The starting design was a 63-residue helical minibinder directed at the adenylyltransferase and sulfurtransferase UBA4-like protein from Archosauria; the target sequence used may represent a single domain of that protein.

Target sequence: MATEFLEEIHKLNVTDPAEMMDLAIEWVRKSFPDVESVSTETLQSWLEEKPEELLIFDIRKADEFEVSHLPGAIRIDPESNNIQEILQEHLQKEHEKQKHVVCYCTVGYRASLTAQSLNEFLSSERGQKLKPFLKIYNVIGGLAKWARERKGMVDKQERSTHLVHPYDADWAKLLEPELQAQI

Starting design: NPIIMSIFVSVWARRGDEKVRRLGPRTRAGREVLRYVRLARASRDLREAYRFAVQAHQVVRAN

Here is the predicted structure of the unmutated complex.
């Protein structure tokens, strides 16, 4: 879990959101070295230019998703084990063109666990025929970085918002106060 | 925890020059941060590298 990471943040008195974000990104990268990543800049470009090639999974709980999420994202409960079925249903609705499957959460840890699980599925006997059509990514810095950059998000009613659910008091430090939803 | 130490070392090794630039590379604080960043990059021992990165962090916090 994230307990040891947060303990070090507190011990070193890391209070700058930008510094905490850099540390969090490196923490996720070192925890999941085999998970491929995409930058927020690249994801923005894909959303603007090639949205039909994207499948975006939001790996957060419902109350987090309702505050804000990426346009078009499909919510997957972090504790769910049916993501393989959800993935297959979306491929049945689309032709055989290659898809970028983009997983995100607040900073990338839960999303990287899911991406790792999906990569394991795609390497298995059951999933390997899908592998040529799918590429799985974590978003570097997650929704927190996306929000800090003032990129587009929508709420439950599909209205534009800049607010992010902070998860808790520790992770709220990634966000400047004006970006934090009241919880 | 060796993983957490390596994270801190890696971030300082990668981003330390930006911190020096913000402090001013000709100031006492900026020169000291640069010295610690260089020592962290040169260290072959993780605990030693971490110690230098923490020292750089402490100089930045103090200024």
């Amino acid at each position: 879990m994230a307990t040891e990471f947060l303990e070090e943040i507190h011990k070193l008195n890391v209070t700058d959101p930008a510094e905490m974000m850099d540390l969090a990104i490196e923490w996720v990268r070192k925890s999941f070295p085999d998970v491929e990543s995409v930058s927020t800049e690249t994801l923005q470009s894909w959303l603007e230019e090639k949205p039909e090639e994207l499948l975006i999974f939001d790996i957060r709980k419902a109350d987090e998703f309702e505050v804000s999420h990426l346009p078009g994202a499909i919510r997957i409960d972090p504790e769910s084990n049916n993501i393989q079925e959800i993935l297959q249903e979306h491929l049945q609705k689309e032709h055989e063109k290659q898809k970028h499957v983009v997983c995100y959460c607040t900073v990338g840890y839960r999303a990287s666990l899911t991406a790792q699980s999906l990569n394991e599925f795609l390497s298995s006997e059951r999933g390997q025929k899908l592998k040529p059509f799918l590429k799985i990514y974590n978003v570097i810095g997650g929704l927190a970085k996306w929000a800090r950059e003032r990129k587009g998000m929508v709420d439950k009613q599909e209205r534009s918002t800049h607010l992010v659910h902070p998860y808790d008091a520790d992770w709220a430090k990634l966000l400047e106060p004006e970006l934090q939803a009241q919880i | 925890n060796p993983i957490i130490m390596s994270i801190f070392v890696s971030v300082w090794a990668r981003r330390g020059d930006e911190k020096v630039r913000r402090l001013g590379p000709r100031t006492r604080a900026g020169r000291e941060v640069l010295r610690y960043v260089r020592l962290a990059r040169a260290s072959r021992d993780l605990r030693e590298a971490y110690r230098f990165a923490v020292q750089a962090h402490q100089v930045v916090r103090a200024n």

All structures and outcomes described here were predicted by computation, and none was checked by experiment.

Helix 1 of the binder lay across a largely helical target surface, where a hydrophobic patch was bordered by acidic residues. Binder Phe8 rested on target Leu12 and Leu23, while binder Ile4, Ile7 and Val11 covered the surrounding surface, including target Phe5 and Trp27. Binder Arg14, Arg15 and Lys19 formed salt bridges with target Glu26, Asp22 and Glu19, respectively. Helix 3 contributed Tyr50, Val54, His57 and Arg61. Each mutant was made from, and compared with, the best design so far, termed the template. Mutations always refer to binder positions.

The first mutation, S6N, replaced a helix 1 serine that only grazed target Lys30. The mutant was predicted to bind worse, and the starting design remained the template. No reliable placement on the target was obtained, and the marginal contact of the serine did not explain the loss. Asparagine is generally unfavorable within helices, which may have contributed.

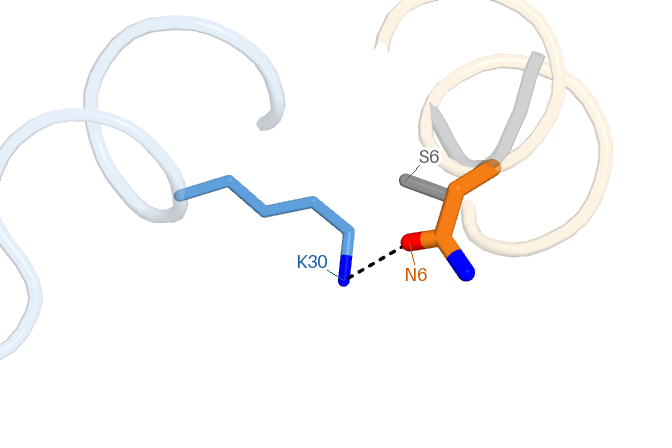
S6N beside target Lys30, with the old side chain in gray, the new one in orange and the target in blue. Dashes in these pictures mark polar contacts in a single prediction; the text follows the consensus of the predictions, so the two can differ.

I4N+S6Y changed the same serine together with binder Ile4, which lay against target Glu4, Phe5 and Glu8. Predicted binding was far weaker, and the binding mode became uncertain. A polar asparagine would be a poor cover for target Phe5, and a tyrosine may have been hard to accommodate near target Lys30, but the two effects could not be separated.

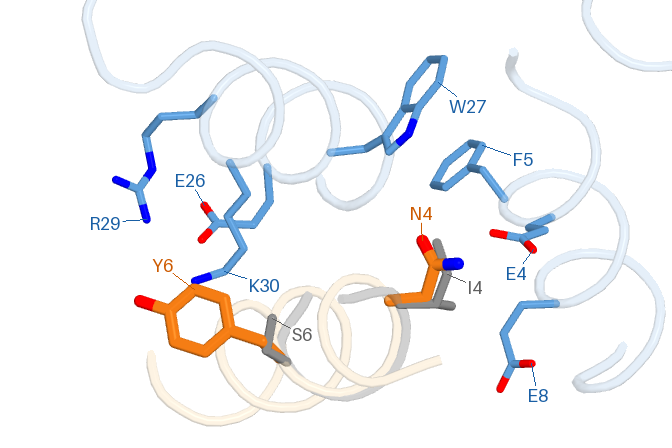
I4N+S6Y laid onto the template pose, with target Glu4, Phe5, Glu8, Glu26, Trp27, Arg29 and Lys30.

In N1M+Y50W, both original residues were hydrogen bonded to the target: the N-terminal Asn1 to Glu4, and Tyr50 of helix 3 to Glu8. This mutant was predicted to bind more weakly and was set aside. Its position on the target was too uncertain for contacts to be assigned. Loss of the polar N-terminal side chain or added bulk at position 50 could each have been responsible.

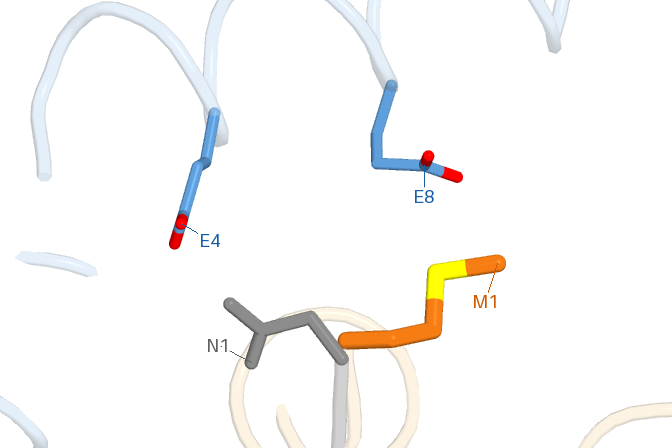
The N1M mutation with target Glu4 and Glu8.

H57N altered a helix 3 histidine that leaned on target Leu12 and hydrogen bonded to both the Leu12 backbone and target Glu19. The mutant was predicted to bind worse. It had no well-defined pose, but the shorter asparagine plausibly could not span the distance between these partners.

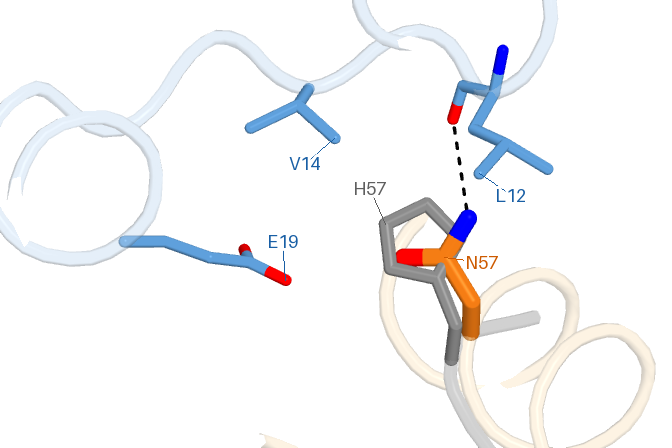
H57N near target Leu12, Val14 and Glu19.

H57R replaced the same histidine, between target Leu12 and Glu19, with arginine. This mutant was predicted to bind far more tightly and became the template. Arg57 kept the hydrogen bond to the Leu12 backbone, lay along Glu19 and formed a salt bridge with it. A long, positively charged side chain probably suited this site because it could serve a backbone carbonyl and a carboxylate at once. The rest of the interface also shifted. Binder Ile3 and Phe8 gained contacts with target Met1 and Phe5, respectively, and binder Ser6 hydrogen bonded to target Lys30. Binder Ser10 and Arg14 lost their interactions with target Glu26, as did binder Val54 with target Leu12.

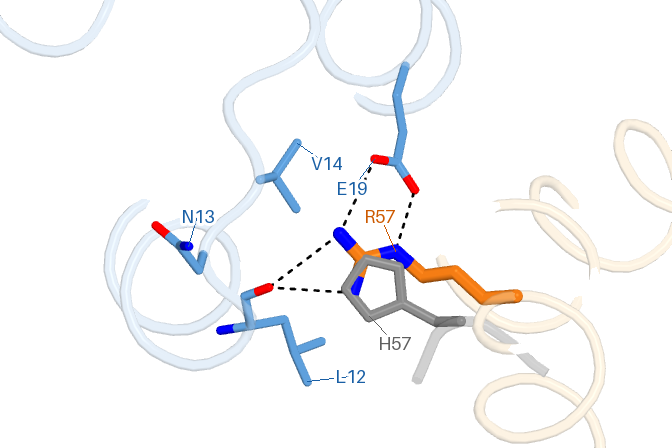
H57R with target Leu12, Asn13, Val14 and Glu19.

R57D reversed the charge of the arginine that now linked the target Leu12 backbone to Glu19. Binding was predicted to be far worse, so Arg57 was retained. Although the complex could not be modelled with confidence, a short, acidic side chain would be expected to repel Glu19 and could not donate a hydrogen bond to the backbone carbonyl.

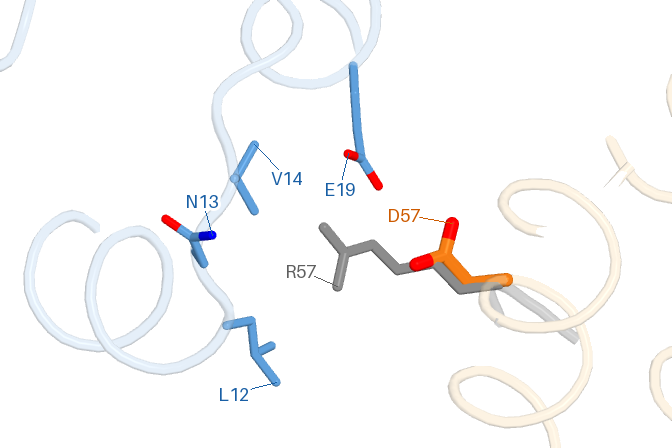
R57D superimposed on the template pose, with target Leu12, Asn13, Val14 and Glu19.

R47N+Y50L combined two helix 3 mutations. Arg47 had no persistent contact with the target, whereas Tyr50 hydrogen bonded to target Glu8. The mutant was predicted to bind better, and both mutations were carried forward. Neither new residue engaged the target consistently, but binder Arg57 gained a hydrogen bond to the backbone of target Asn13, while binder Ile3 and Ile4 drew away from target Met1 and Glu4, respectively. The tyrosine hydrogen bond thus appeared dispensable. The gain may have reflected a small change in how helix 3 sat, and could not be assigned to either mutation alone.

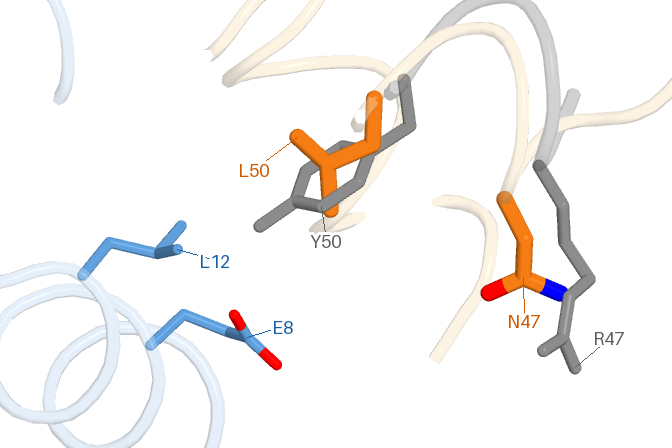
R47N+Y50L, shown with target Glu8 and Leu12.

N1R+R57N changed Asn1, which touched and hydrogen bonded to target Glu4, and Arg57, which held target Glu19 and the backbone of Leu12 and Asn13. The pair was predicted to bind more weakly than the template. Arg1 formed a salt bridge with target Glu8 but also approached the like charge of target Lys11. Asn57 made only a hydrogen bond to Glu19, and binder Arg61 took over the backbone contacts and the salt bridge. Given the earlier H57N result, the short side chain at position 57 probably contributed to the loss, although its effect was not isolated here.

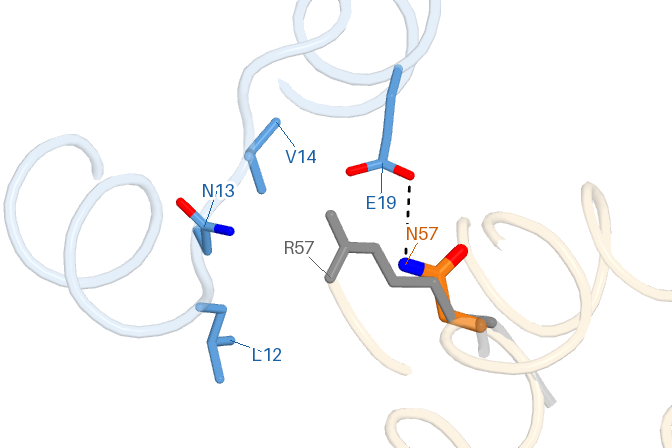
The R57N mutation with target Leu12, Asn13, Val14 and Glu19.

W12F replaced a helix 1 tryptophan that, in the template, rested against target Leu12 and hydrogen bonded to target Glu19. The mutant was predicted to bind far worse. Phe12 made no lasting contact with the target, and binder Phe8 lost its contacts with target Phe5 and Glu8. New contacts elsewhere, including those of binder Leu46 and Leu50 with target Leu12, did not compensate. The indole probably mattered both for its size and for its NH group, which together fit a site where a leucine adjoins a glutamate; phenylalanine is smaller and has no side-chain donor.

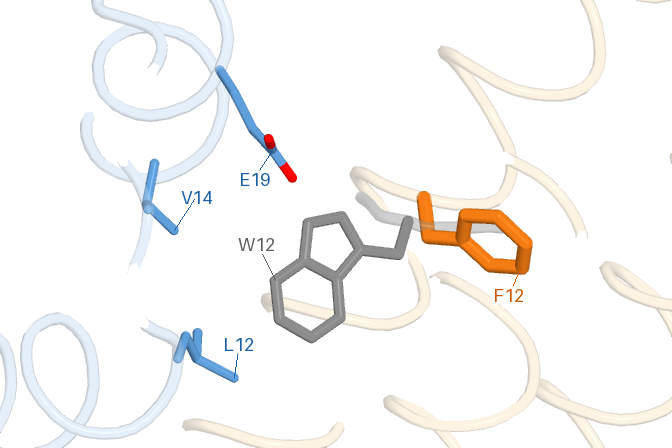
W12F next to target Leu12, Val14 and Glu19.

R51S removed a helix 3 arginine that had no regular partner on the target. Predicted binding was essentially unchanged, and the template was kept. The serine also stayed clear of the target, suggesting that positive charge at this position added little.

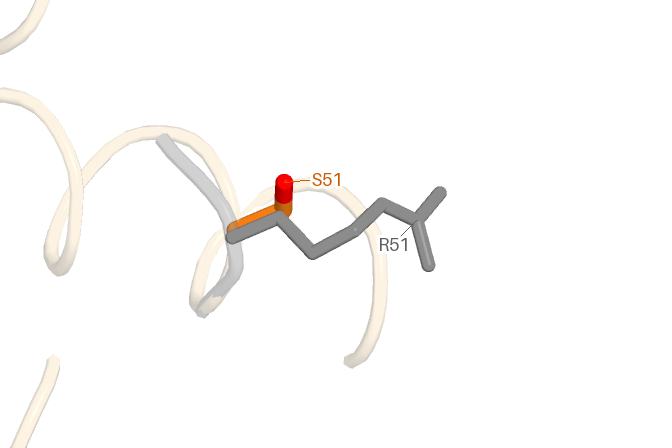
R51S, with no target residue near enough to be drawn.

L23V shortened the binder's own Leu23, a helix 1 residue outside the interface. This mutant was predicted to bind about as well as the template and was not adopted. Valine likewise made no sustained target contact, which probably accounted for the tolerance.

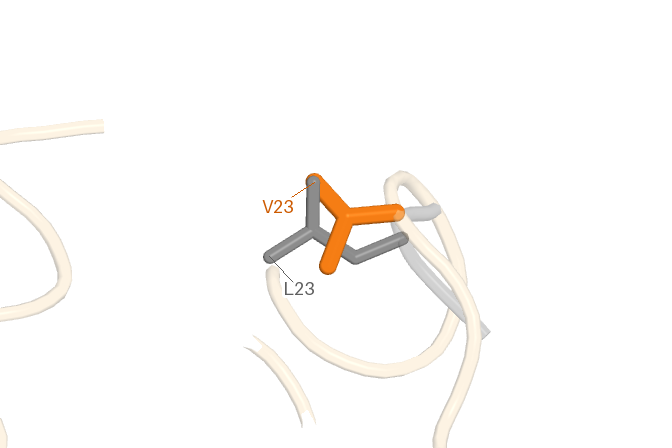
L23V in the binder, with no target residue within drawing range.

I7W enlarged a helix 1 residue that sat against target Glu26, Trp27 and Lys30. The mutant was predicted to bind far more weakly. No dependable pose emerged, and the likely reason was that the indole was too large for the space between the binder and target helices.

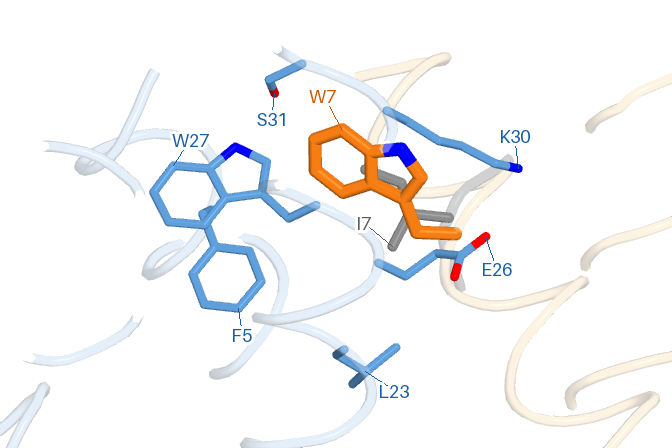
I7W among target Phe5, Leu23, Glu26, Trp27, Lys30 and Ser31.

R15S+R57N replaced two arginines. Arg15 of helix 1 formed salt bridges with target Asp16 and Asp22 and lay against Glu19, while Arg57 joined Glu19 to the target backbone at Leu12 and Asn13. Far worse binding was predicted, and the binder could not be placed reliably. Removing both positive charges presumably left this acidic cluster poorly matched, although the separate cost of R15S was not established.

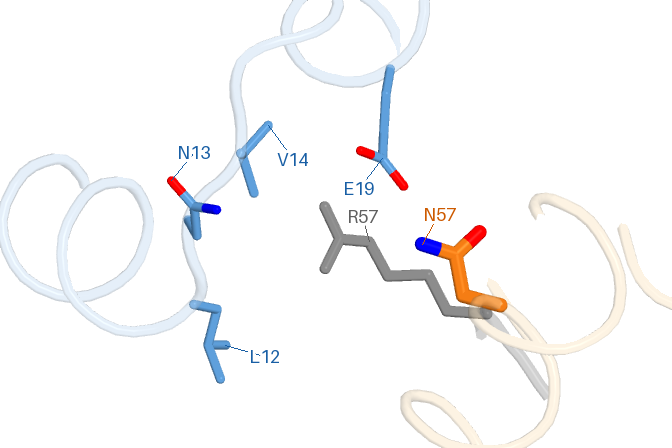
R57N in the mutant laid onto the template pose, with target Leu12, Asn13, Val14 and Glu19.

V9I slightly enlarged a helix 1 valine that made no stable contact with the target. The prediction showed no appreciable change in binding, and Val9 was retained. Ile9 did not engage the target either, consistent with a side chain directed away from the binding face.

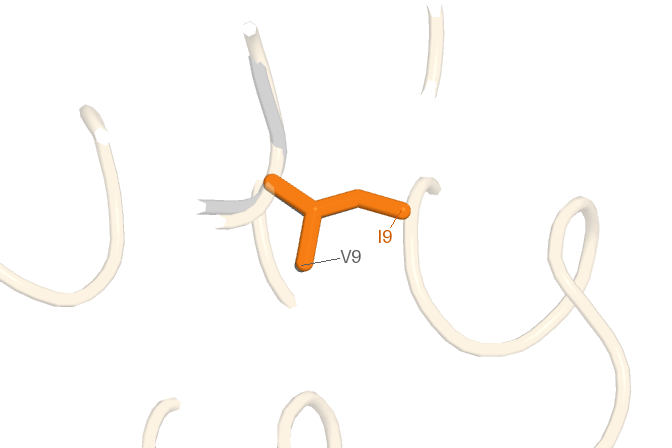
V9I, with no target residue close enough to appear.

I7A trimmed the isoleucine lying against target Glu26, Trp27 and Lys30 to a methyl side chain. The mutant was predicted to bind more tightly and became the template. Ala7 still touched Glu26 and Trp27, while binder Ile3 and Ser6 settled against Lys30 and binder Ile4 regained target Glu4. Binder Asn1 no longer lay against Glu4, and binder Arg15 lost its salt bridge to target Asp16. Taken with I7W, this suggested that space at position 7 was limited and that a small residue let the neighboring part of helix 1 fit more closely.

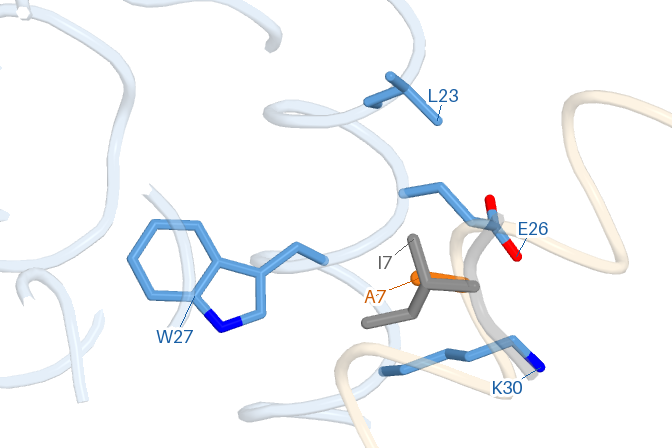
I7A facing target Leu23, Glu26, Trp27 and Lys30.

I4M+R57Y altered Ile4, which covered target Glu4, Phe5 and Glu8, and Arg57, the partner of target Glu19 and the Leu12 and Asn13 backbone. This combination was predicted to bind far worse. Met4 preserved the contacts of the isoleucine and also reached target Trp27. Tyr57 touched and hydrogen bonded to Glu19, but lacked the salt bridge and the backbone hydrogen bonds. The contacts pointed to position 57 as the likelier cause, although neither mutation was examined alone.

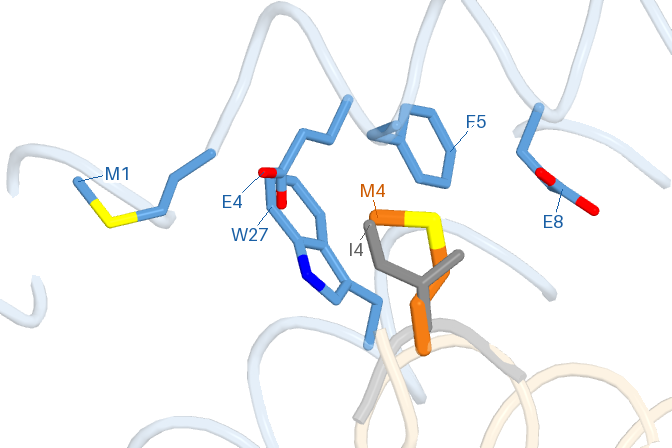
The I4M mutation with target Met1, Glu4, Phe5, Glu8 and Trp27.

S6E placed an acidic residue where serine touched and hydrogen bonded to target Lys30. Binding was predicted to be about the same, and the template stood. Glu6 remained against Lys30 but lost the hydrogen bond and formed no salt bridge, while binder Ser10 gained a hydrogen bond to target Glu26. These small changes may have offset one another.

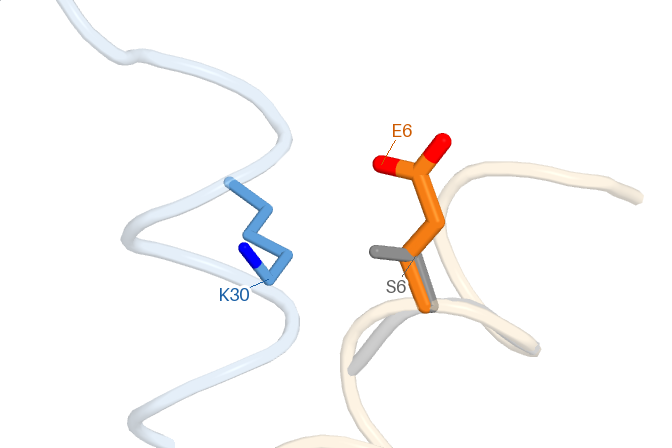
S6E beside target Lys30.

The best design overall carried I7A+R47N+Y50L+H57R. It was predicted to bind far better than the starting design, and its interface was modelled with confidence.

Final design: NPIIMSAFVSVWARRGDEKVRRLGPRTRAGREVLRYVRLARASRDLNEALRFAVQARQVVRAN

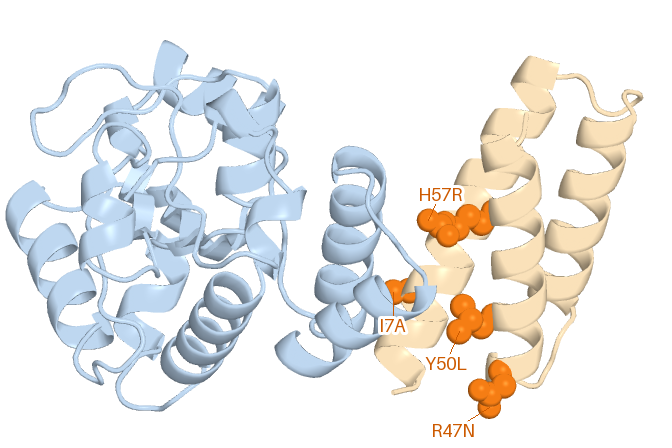
The whole final complex, with the target in pale blue, the binder in pale orange and the side chains that differ from the starting design as orange spheres.

Taken together, the predictions favored a binder that covered the target's hydrophobic patch with helix 1 and met the adjoining acidic residues with long hydrogen bond donors. The clearest preferences were for arginine at position 57, pairing with target Glu19 while reaching the backbone of Leu12 and Asn13, and for tryptophan at position 12, covering target Leu12, Val14 and Leu23 while also hydrogen bonding to Glu19. Position 7, opposite target Glu26 and Trp27, favored a small side chain. The best design also kept nonpolar Ile4, Phe8 and Val11 over the surface around target Phe5, Leu12 and Leu23, and Arg15 against target Asp22, although support for these came from contacts or combined mutations only.

The predictions disfavored short or acidic residues at position 57, and probably tyrosine as well, along with phenylalanine at 12, a bulky ring at 7 and asparagine at 6. The hydrogen bond from position 50 to target Glu8 was not required, and the mutations made at positions 9, 23 and 51, away from the interface, left predicted binding essentially unchanged.